Substitutions in a nanobody directed at a LytTR family transcriptional regulator

Target, a LytTR family transcriptional regulator from Syntrophales (possibly one domain of it): MPKKSIKELSQELEPNQFWQIHRSTIVNVSKIENVSRSLTGRGILKLKNRPDSLTVSRQYLYLFKQM

Starting nanobody (VHH): EVQLVESGGGVVQPGGSLRLSCVASRITGSLLAVAWYRQTPGNQRDWLATILLGGESRYADSVKGRFTVSRDNAKNTVYLQMNSLRPEDTALYYCRDLTRNYWGQGTLVTVSS

The site spans the target's helices (Pro15, Asn16, Gln17, Val29, Ser30, Tyr62, Leu63, Phe64), strands (Phe18, Trp19, Ile32 to Val35) and loops (Lys48, Lys65, Gln66). All structures and binding outcomes here are computed, and none comes from an assay.

Numbering is sequential along each chain and follows no antibody scheme. Below, target residues are marked as such, and all others belong to the nanobody. Each mutant is built from and compared with the incumbent, the best design so far, and its substitutions carry forward only if it takes that place.

1. Ser30Gln + Leu32Ile alters CDR1, where Ser30 hydrogen-bonds to target Gln66 and Leu32 rests against target Ile32 and Val35. The result is a predicted gain, and the mutant becomes the incumbent. Gln30 bonds to the backbone of target Val35, while Ile32 keeps the leucine's contacts and adds target Asn34 and Phe64. Branching nearer the backbone may fit this largely hydrophobic patch better, although either substitution could be responsible.

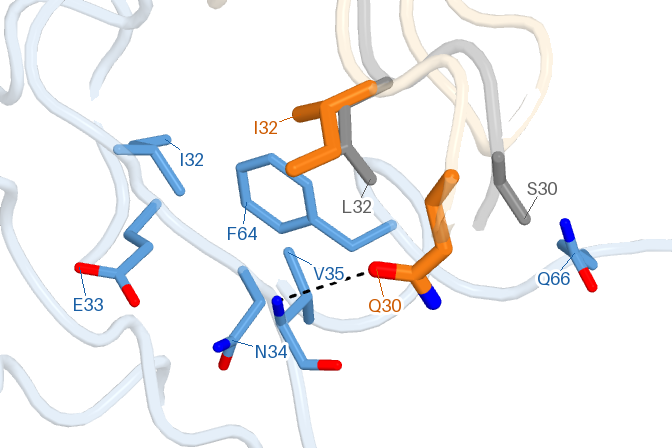
Leu32Ile and Ser30Gln, with old side chains gray, new ones orange, and target residues, including Ile32, Asn34, Val35, Phe64 and Gln66, blue. Throughout, dashed lines are the polar contacts of just the one model drawn; a bond that most other predictions lack is treated as absent in the text.

2. In Leu52Tyr + Arg58Gln + Arg100Asn, the outgoing Leu52 contacts target Trp19 and Leu63, and Arg100 grazes target Lys48. Arg58 lies against target Pro15 and Trp19, hydrogen-bonding to target Ser10 and the backbone of target Pro15 and Phe18. A large predicted loss follows, with no reliable model of the complex. Tyrosine may crowd the interface, and glutamine probably cannot reproduce arginine's long-reaching bonds.

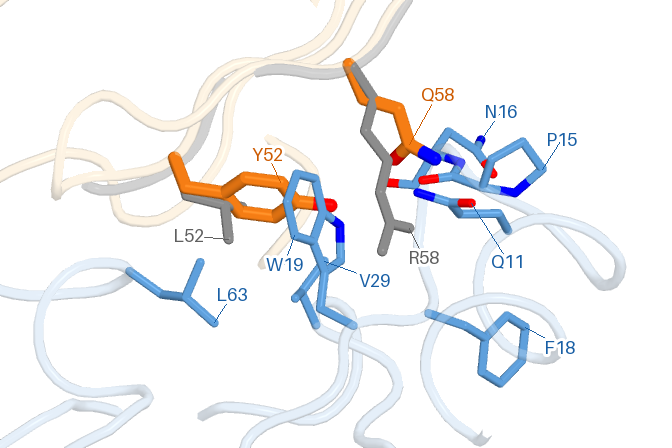
Arg58Gln and Leu52Tyr, laid onto the earlier design's pose, with target Pro15, Phe18, Trp19 and Leu63.

3. Leu53Phe + Leu98Thr replaces one leucine against target Phe64 and Gln66 and another against target Val29. The pair is predicted to diminish binding greatly, leaving the nanobody's placement uncertain. A rigid ring may fit poorly at position 53, or the smaller, more polar threonine may cover the valine less well.

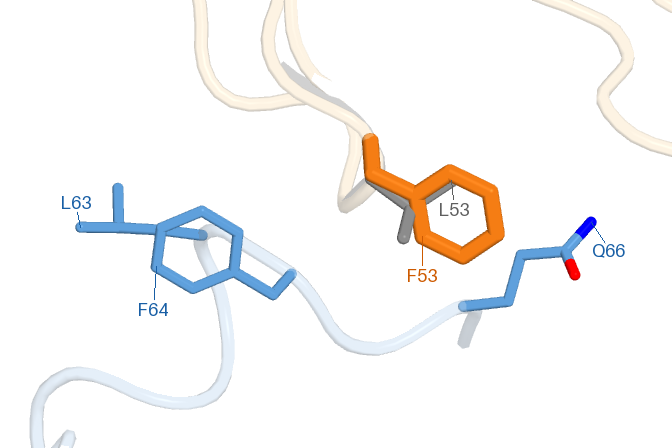
Leu53Phe beside target Leu63, Phe64 and Gln66.

4. Gly54Val + Ser57Val + Thr99Met involves two backbone hydrogen bonds, from Gly54 to the backbone of target Leu63 and from Thr99 to target Lys48; Ser57 only brushes target Trp19. The predicted loss is large, and no dependable pose emerges. Glycine allows conformations that valine resists, so the CDR2 turn may be distorted.

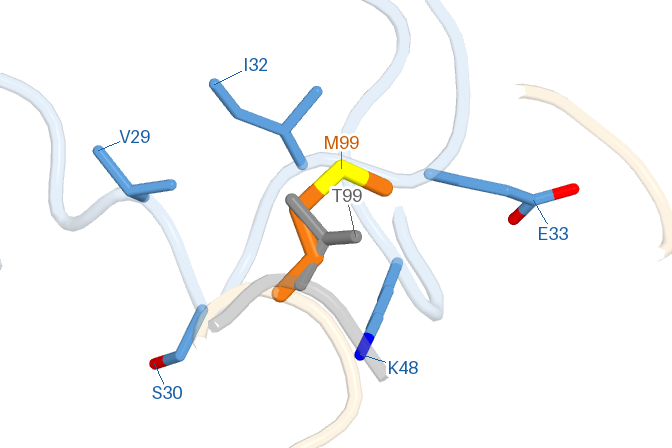
Thr99Met with target Val29, Ser30, Glu33 and Lys48.

5. Glu56Thr + Ser57Ala + Arg96Gln changes a glutamate lying against target Trp19, Tyr62 and Leu63, and two residues that skim target Trp19 and Gln17, respectively. This mutant is predicted to boost binding and takes over as incumbent. Thr56 and Ala57 keep their predecessors' partners, and Gln96 has no stable contact. Elsewhere, Gln30, Thr50 and Leu52 gain packing against target Val35, Asn16 and Val29, respectively, while Leu98 leaves target Val29. A compact, neutral threonine plausibly suits the aromatic patch better than a carboxylate does, though its effect is not isolated.

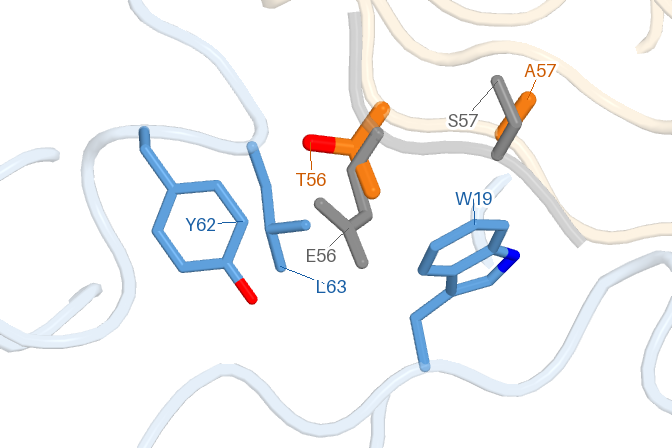
Glu56Thr and Ser57Ala near target Trp19, Tyr62 and Leu63.

6. Ile32Asn + Gly54Arg + Arg58Lys alters the isoleucine on the patch around target Val35, the glycine bonded to target Leu63, and the arginine bonded to target Ser10, Pro15 and Phe18. Predicted binding diminishes sharply, and the complex cannot be modelled with confidence. Each is a plausible cause: asparagine is polar, arginine burdens the turn, and lysine offers fewer hydrogen-bonding directions.

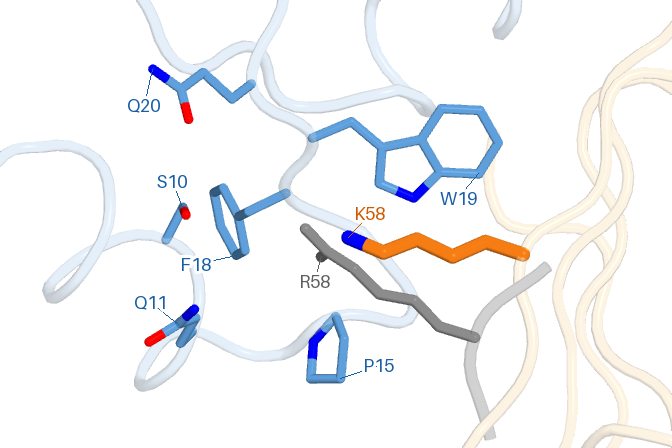
Arg58Lys with target Ser10, Pro15, Phe18 and Trp19.

7. Thr50Asp + Leu52Tyr + Leu53Gln falls within CDR2. Thr50 bonds to the backbone of target Asn16 and meets target Trp19; Leu52 touches target Trp19, Val29, Leu63 and Phe64; Leu53 touches target Phe64 and Gln66. The outcome is a large predicted loss without a settled pose. Burying charged and polar groups against this mostly nonpolar surface is probably costly.

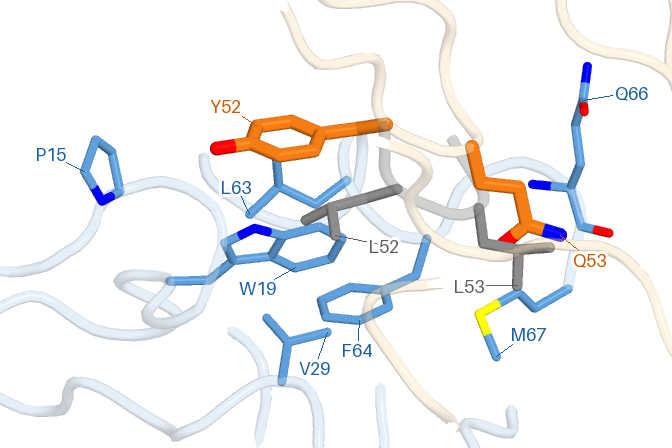
Leu53Gln and Leu52Tyr among target Trp19, Val29, Leu63, Phe64 and Gln66.

8. Gln30Phe + Ala33Leu + Gly54Phe enlarges residues that contact target Val35, Val29 and Leu63, respectively. Binding is predicted to diminish greatly, and the new contacts cannot be assigned. The small residues at positions 33 and 54 may be what lets the two proteins approach closely.

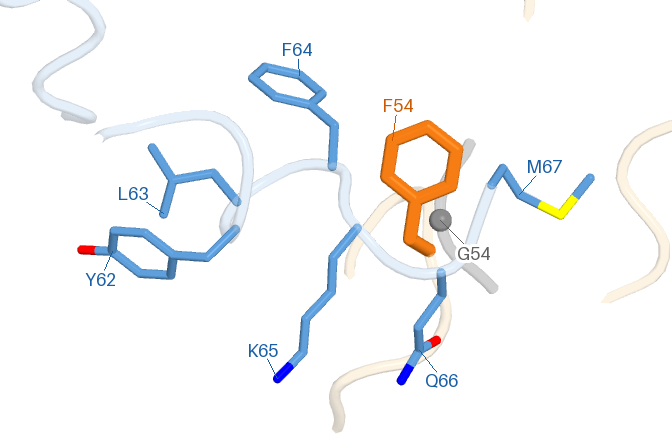
Gly54Phe alongside target Tyr62 to Met67.

9. In Gln30Asp + Thr50Met + Gln96Arg, the outgoing Gln30 and Thr50 bond to the backbone of target Val35 and Asn16, respectively, while Gln96 has no lasting partner. A predicted gain makes this the incumbent, with the original Arg96 restored. Both hydrogen bonds disappear: Asp30 merely grazes target Gln66, and Met50 lies against target Asn16 and Trp19. Arg96 skims target Gln17. Arg58 gains a bond to the backbone of target Asn16, whereas Tyr37 loses its bond to that residue, and Trp47 and Leu52 release target Pro15 and Phe64, respectively. Methionine's flexible, nonpolar chain may fit the tryptophan well enough to outweigh these losses, but the contacts alone do not establish this.

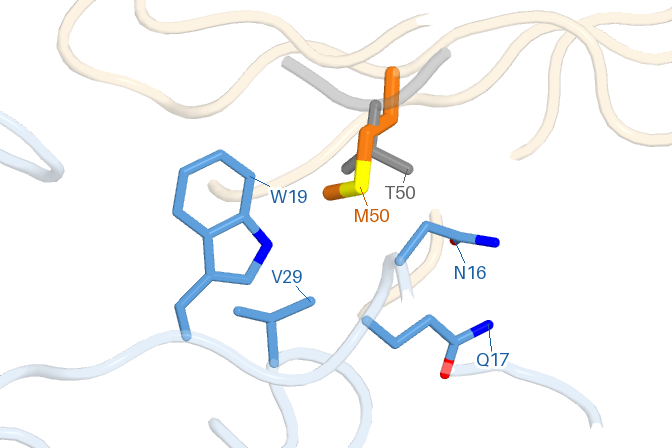
Thr50Met with target Asn16, Gln17, Trp19 and Val29.

10. Ile32Leu + Met50Thr restores two starting residues where Ile32 touches target Ile32, Asn34, Val35 and Phe64, and Met50 touches target Asn16 and Trp19. The reversal brings a large predicted loss. Leu32 no longer reaches target Asn34 or Phe64, although Thr50 and Tyr37 recover their bonds to target Asn16. Close nonpolar fit appears to matter more here than those hydrogen bonds.

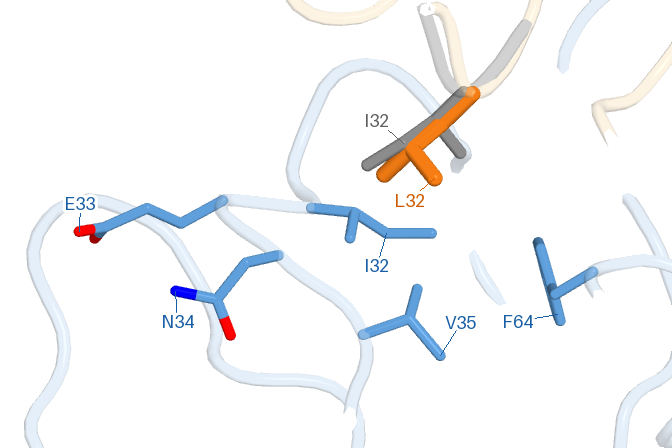
Ile32Leu facing target Ile32, Asn34, Val35 and Phe64.

11. Asp30Ser + Leu52Ser + Ala57Pro replaces the leucine against target Trp19 and Leu63, along with residues 30 and 57, which lightly touch target Gln66 and Trp19, respectively. The predicted loss is large. Ser52 keeps both neighbours and bonds to the backbone of target Leu63, but Ser30 and Pro57 make no stable contact. Ile32, Ala33 and Thr56 lose their packing against target Ile32, Val29 and Trp19, respectively. The new bond seemingly cannot replace leucine's hydrophobic bulk, and proline may strain the backbone.

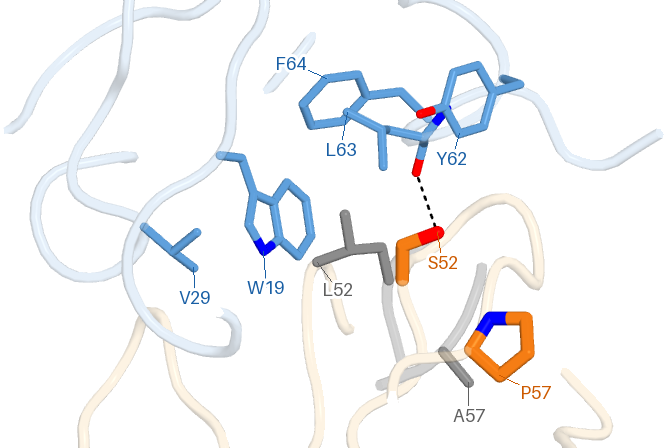
Leu52Ser and Ala57Pro with target Trp19, Val29, Tyr62 and Leu63.

12. Met50Ala + Thr56Trp shrinks the residue against target Asn16 and Trp19 and enlarges the one against target Trp19, Tyr62 and Leu63. Together they are predicted to diminish binding severely, and no trustworthy arrangement is found. Alanine may leave a cavity beside target Trp19, while the added tryptophan may lack room.

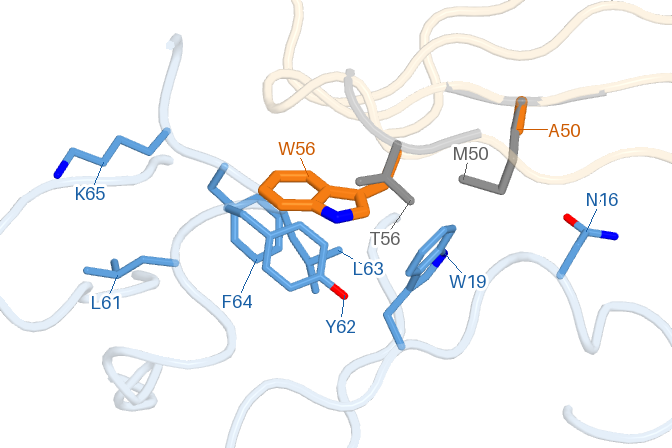
Thr56Trp and Met50Ala, superimposed on the earlier design's pose, with target Asn16, Trp19, Tyr62 and Leu63.

13. Ala33Asn + Leu52Met + Gly54Val acts where Ala33 meets target Val29, Leu52 meets target Trp19 and Leu63, and Gly54 bonds to target Leu63. A large predicted loss results, with the pose unresolved. Methionine preserves hydrophobic character, so suspicion falls more on the enlargement of the two small residues, though the effects cannot be separated.

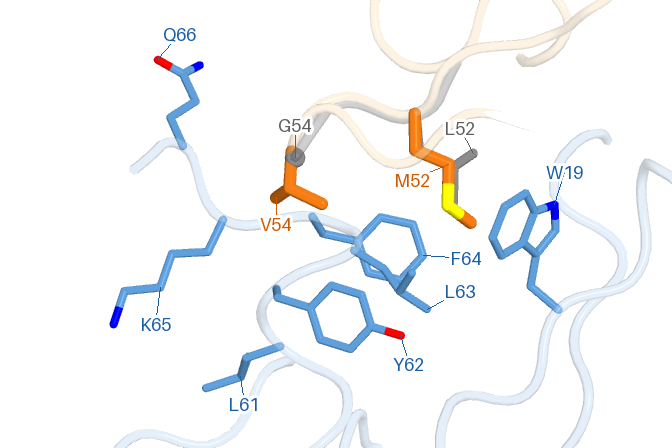
Leu52Met and Gly54Val, placed on the earlier design's pose, with target Trp19, Leu63 and Phe64.

14. Gly29Ser + Asp30Gly + Met50Thr changes a glycine with no regular contact, an aspartate brushing target Gln66, and the methionine against target Asn16 and Trp19. The mutant shows a predicted loss. Neither new CDR1 residue engages the target steadily. Thr50 and Tyr37 again bond to target Asn16, while Arg58 gives up its bond there and gains one to target Ser10. This fits a preference for Met50, although altered CDR1 flexibility could contribute. The larger loss in mutant 10, which shares Met50Thr, suggests that Ile32 matters too.

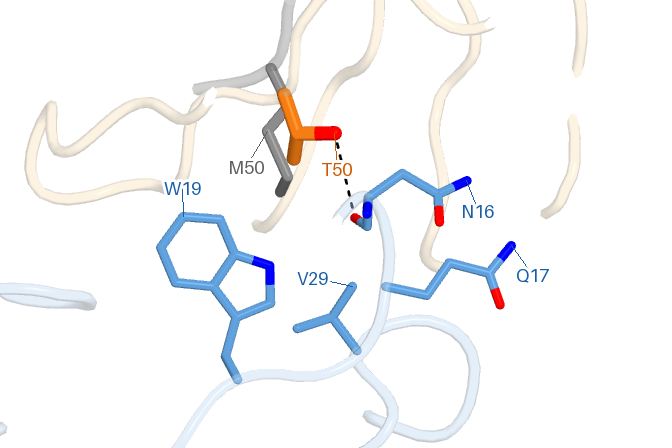
Met50Thr near target Asn16, Gln17, Trp19 and Val29.

15. In Asp30Ala + Ala33Ser + Leu52Tyr, the outgoing Asp30 skims target Gln66, Ala33 abuts target Val29, and Leu52 rests on target Trp19 and Leu63. Predicted binding diminishes steeply, without a credible pose. All mutants so far with Tyr52 behave this way, which suggests that the ring is too large, although it never appears alone.

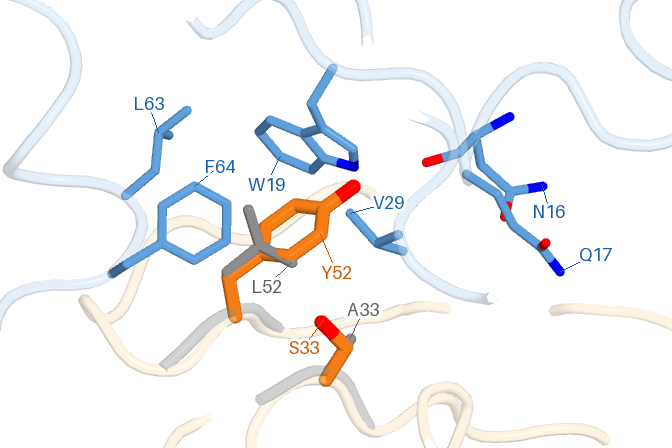
Leu52Tyr and Ala33Ser, overlaid on the earlier design's pose, with target Trp19, Val29 and Leu63.

16. Met50Thr + Gly54Ser + Ala57Lys replaces the methionine on target Asn16 and Trp19, the glycine bonded to target Leu63, and an alanine at the edge of target Trp19. The predicted loss is large, and the interface is left undefined. Other Thr50 designs retain a pose, so the likelier causes are the charge at position 57 or even a small side chain at 54.

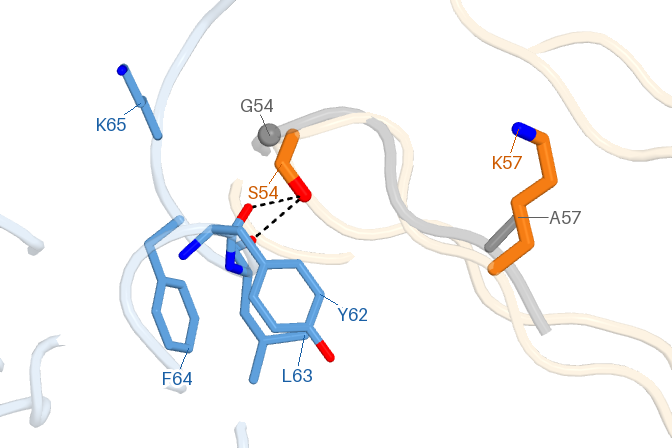
Gly54Ser and Ala57Lys with target Tyr62 to Lys65.

17. Gly54Leu + Thr56Gln changes the same glycine, bonded to target Leu63, and the threonine against target Trp19, Tyr62 and Leu63. The pair gives a large predicted loss and no reliable placement. Leucine may disturb the backbone pairing, and glutamine returns a long polar chain to the aromatic patch.

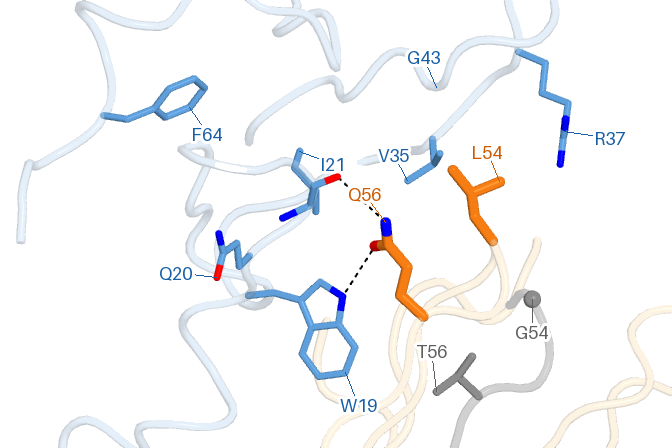
Gly54Leu and Thr56Gln with target Trp19, Ile21, Val35 and Phe64.

18. Leu53Val + Thr56Ile + Arg58Lys alters Leu53, against target Phe64 and Gln66; Thr56, against target Trp19, Tyr62 and Leu63; and Arg58, which lies on target Trp19 and bonds to the backbone of target Asn16 and Phe18. The combination is predicted to diminish binding greatly. Val53 and Ile56 keep the same partners, while Lys58 retains the bond to target Phe18 but only rests against target Asn16. Losing arginine's bridging bonds is a plausible cause, as is a poorer fit of the other two side chains.

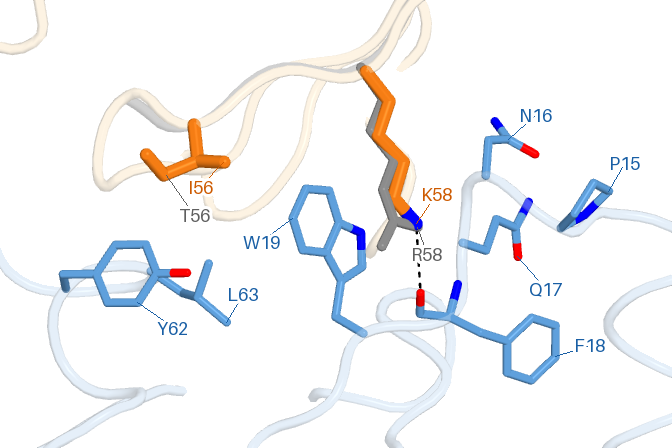
Arg58Lys and Thr56Ile with target Asn16, Phe18, Trp19, Tyr62 and Leu63.

19. Met50Ile + Gly54Ser + Thr99Val replaces the methionine on target Asn16 and Trp19 and the residues whose backbones bond to target Leu63 and Lys48. The mutant incurs a large predicted loss, and its orientation on the target is uncertain. Ser54, shared with mutant 16, again points to the turn, although branched Ile50 or nonpolar Val99 may contribute.

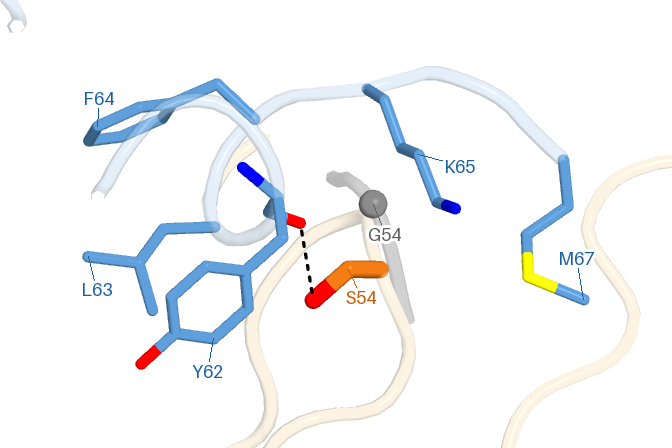
Gly54Ser beside target Tyr62, Leu63, Phe64 and Lys65.

The best design overall is mutant 9: EVQLVESGGGVVQPGGSLRLSCVASRITGDLIAVAWYRQTPGNQRDWLAMILLGGTARYADSVKGRFTVSRDNAKNTVYLQMNSLRPEDTALYYCRDLTRNYWGQGTLVTVSS

It differs from the start by Ser30Asp + Leu32Ile + Thr50Met + Glu56Thr + Ser57Ala. Together these give a large predicted gain over the starting nanobody, with a confidently modelled interface.

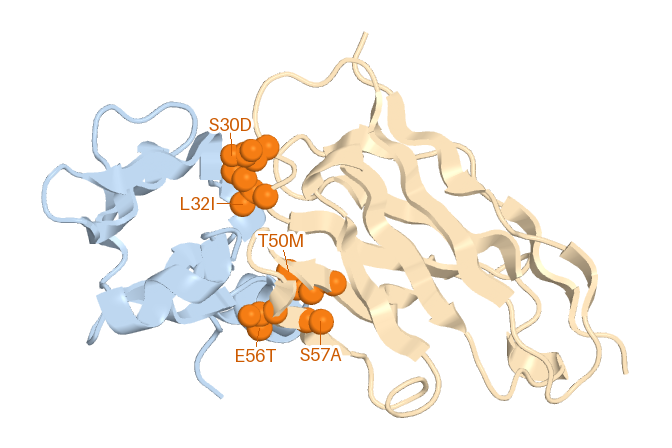
The whole final complex, with the target pale blue, the nanobody pale orange, and side chains that differ from the start as orange spheres.

For this target, the predictions favor an interface carried mainly by CDR2, with medium-sized side chains around target Trp19, Leu63 and Phe64. The preferred set is a flexible, nonpolar methionine at 50, leucines at 52 and 53, and a compact, neutral threonine at 56. In CDR1, they favor a β-branched isoleucine at 32 for the patch around target Val35 and a small alanine at 33 against target Val29. Polar anchoring comes from Gly54, paired with the backbone of target Leu63; Arg58, bridging the backbone of target Asn16 and Phe18; and the Thr99 backbone, bonded to target Lys48. The peripheral positions 30 and 96 appear more permissive.

The predictions disfavor any tested side chain at 54, aromatic rings at 52, 53 or 56, enlargement at 33, polar replacements for the hydrophobic core residues, and lysine or glutamine at 58. Because every mutant combines substitutions, these preferences are inferences, best supported where a pattern recurs, as at positions 50, 52 and 54. At 50 and 52, the predictions favor keeping nonpolar packing even when a smaller residue offers a hydrogen bond.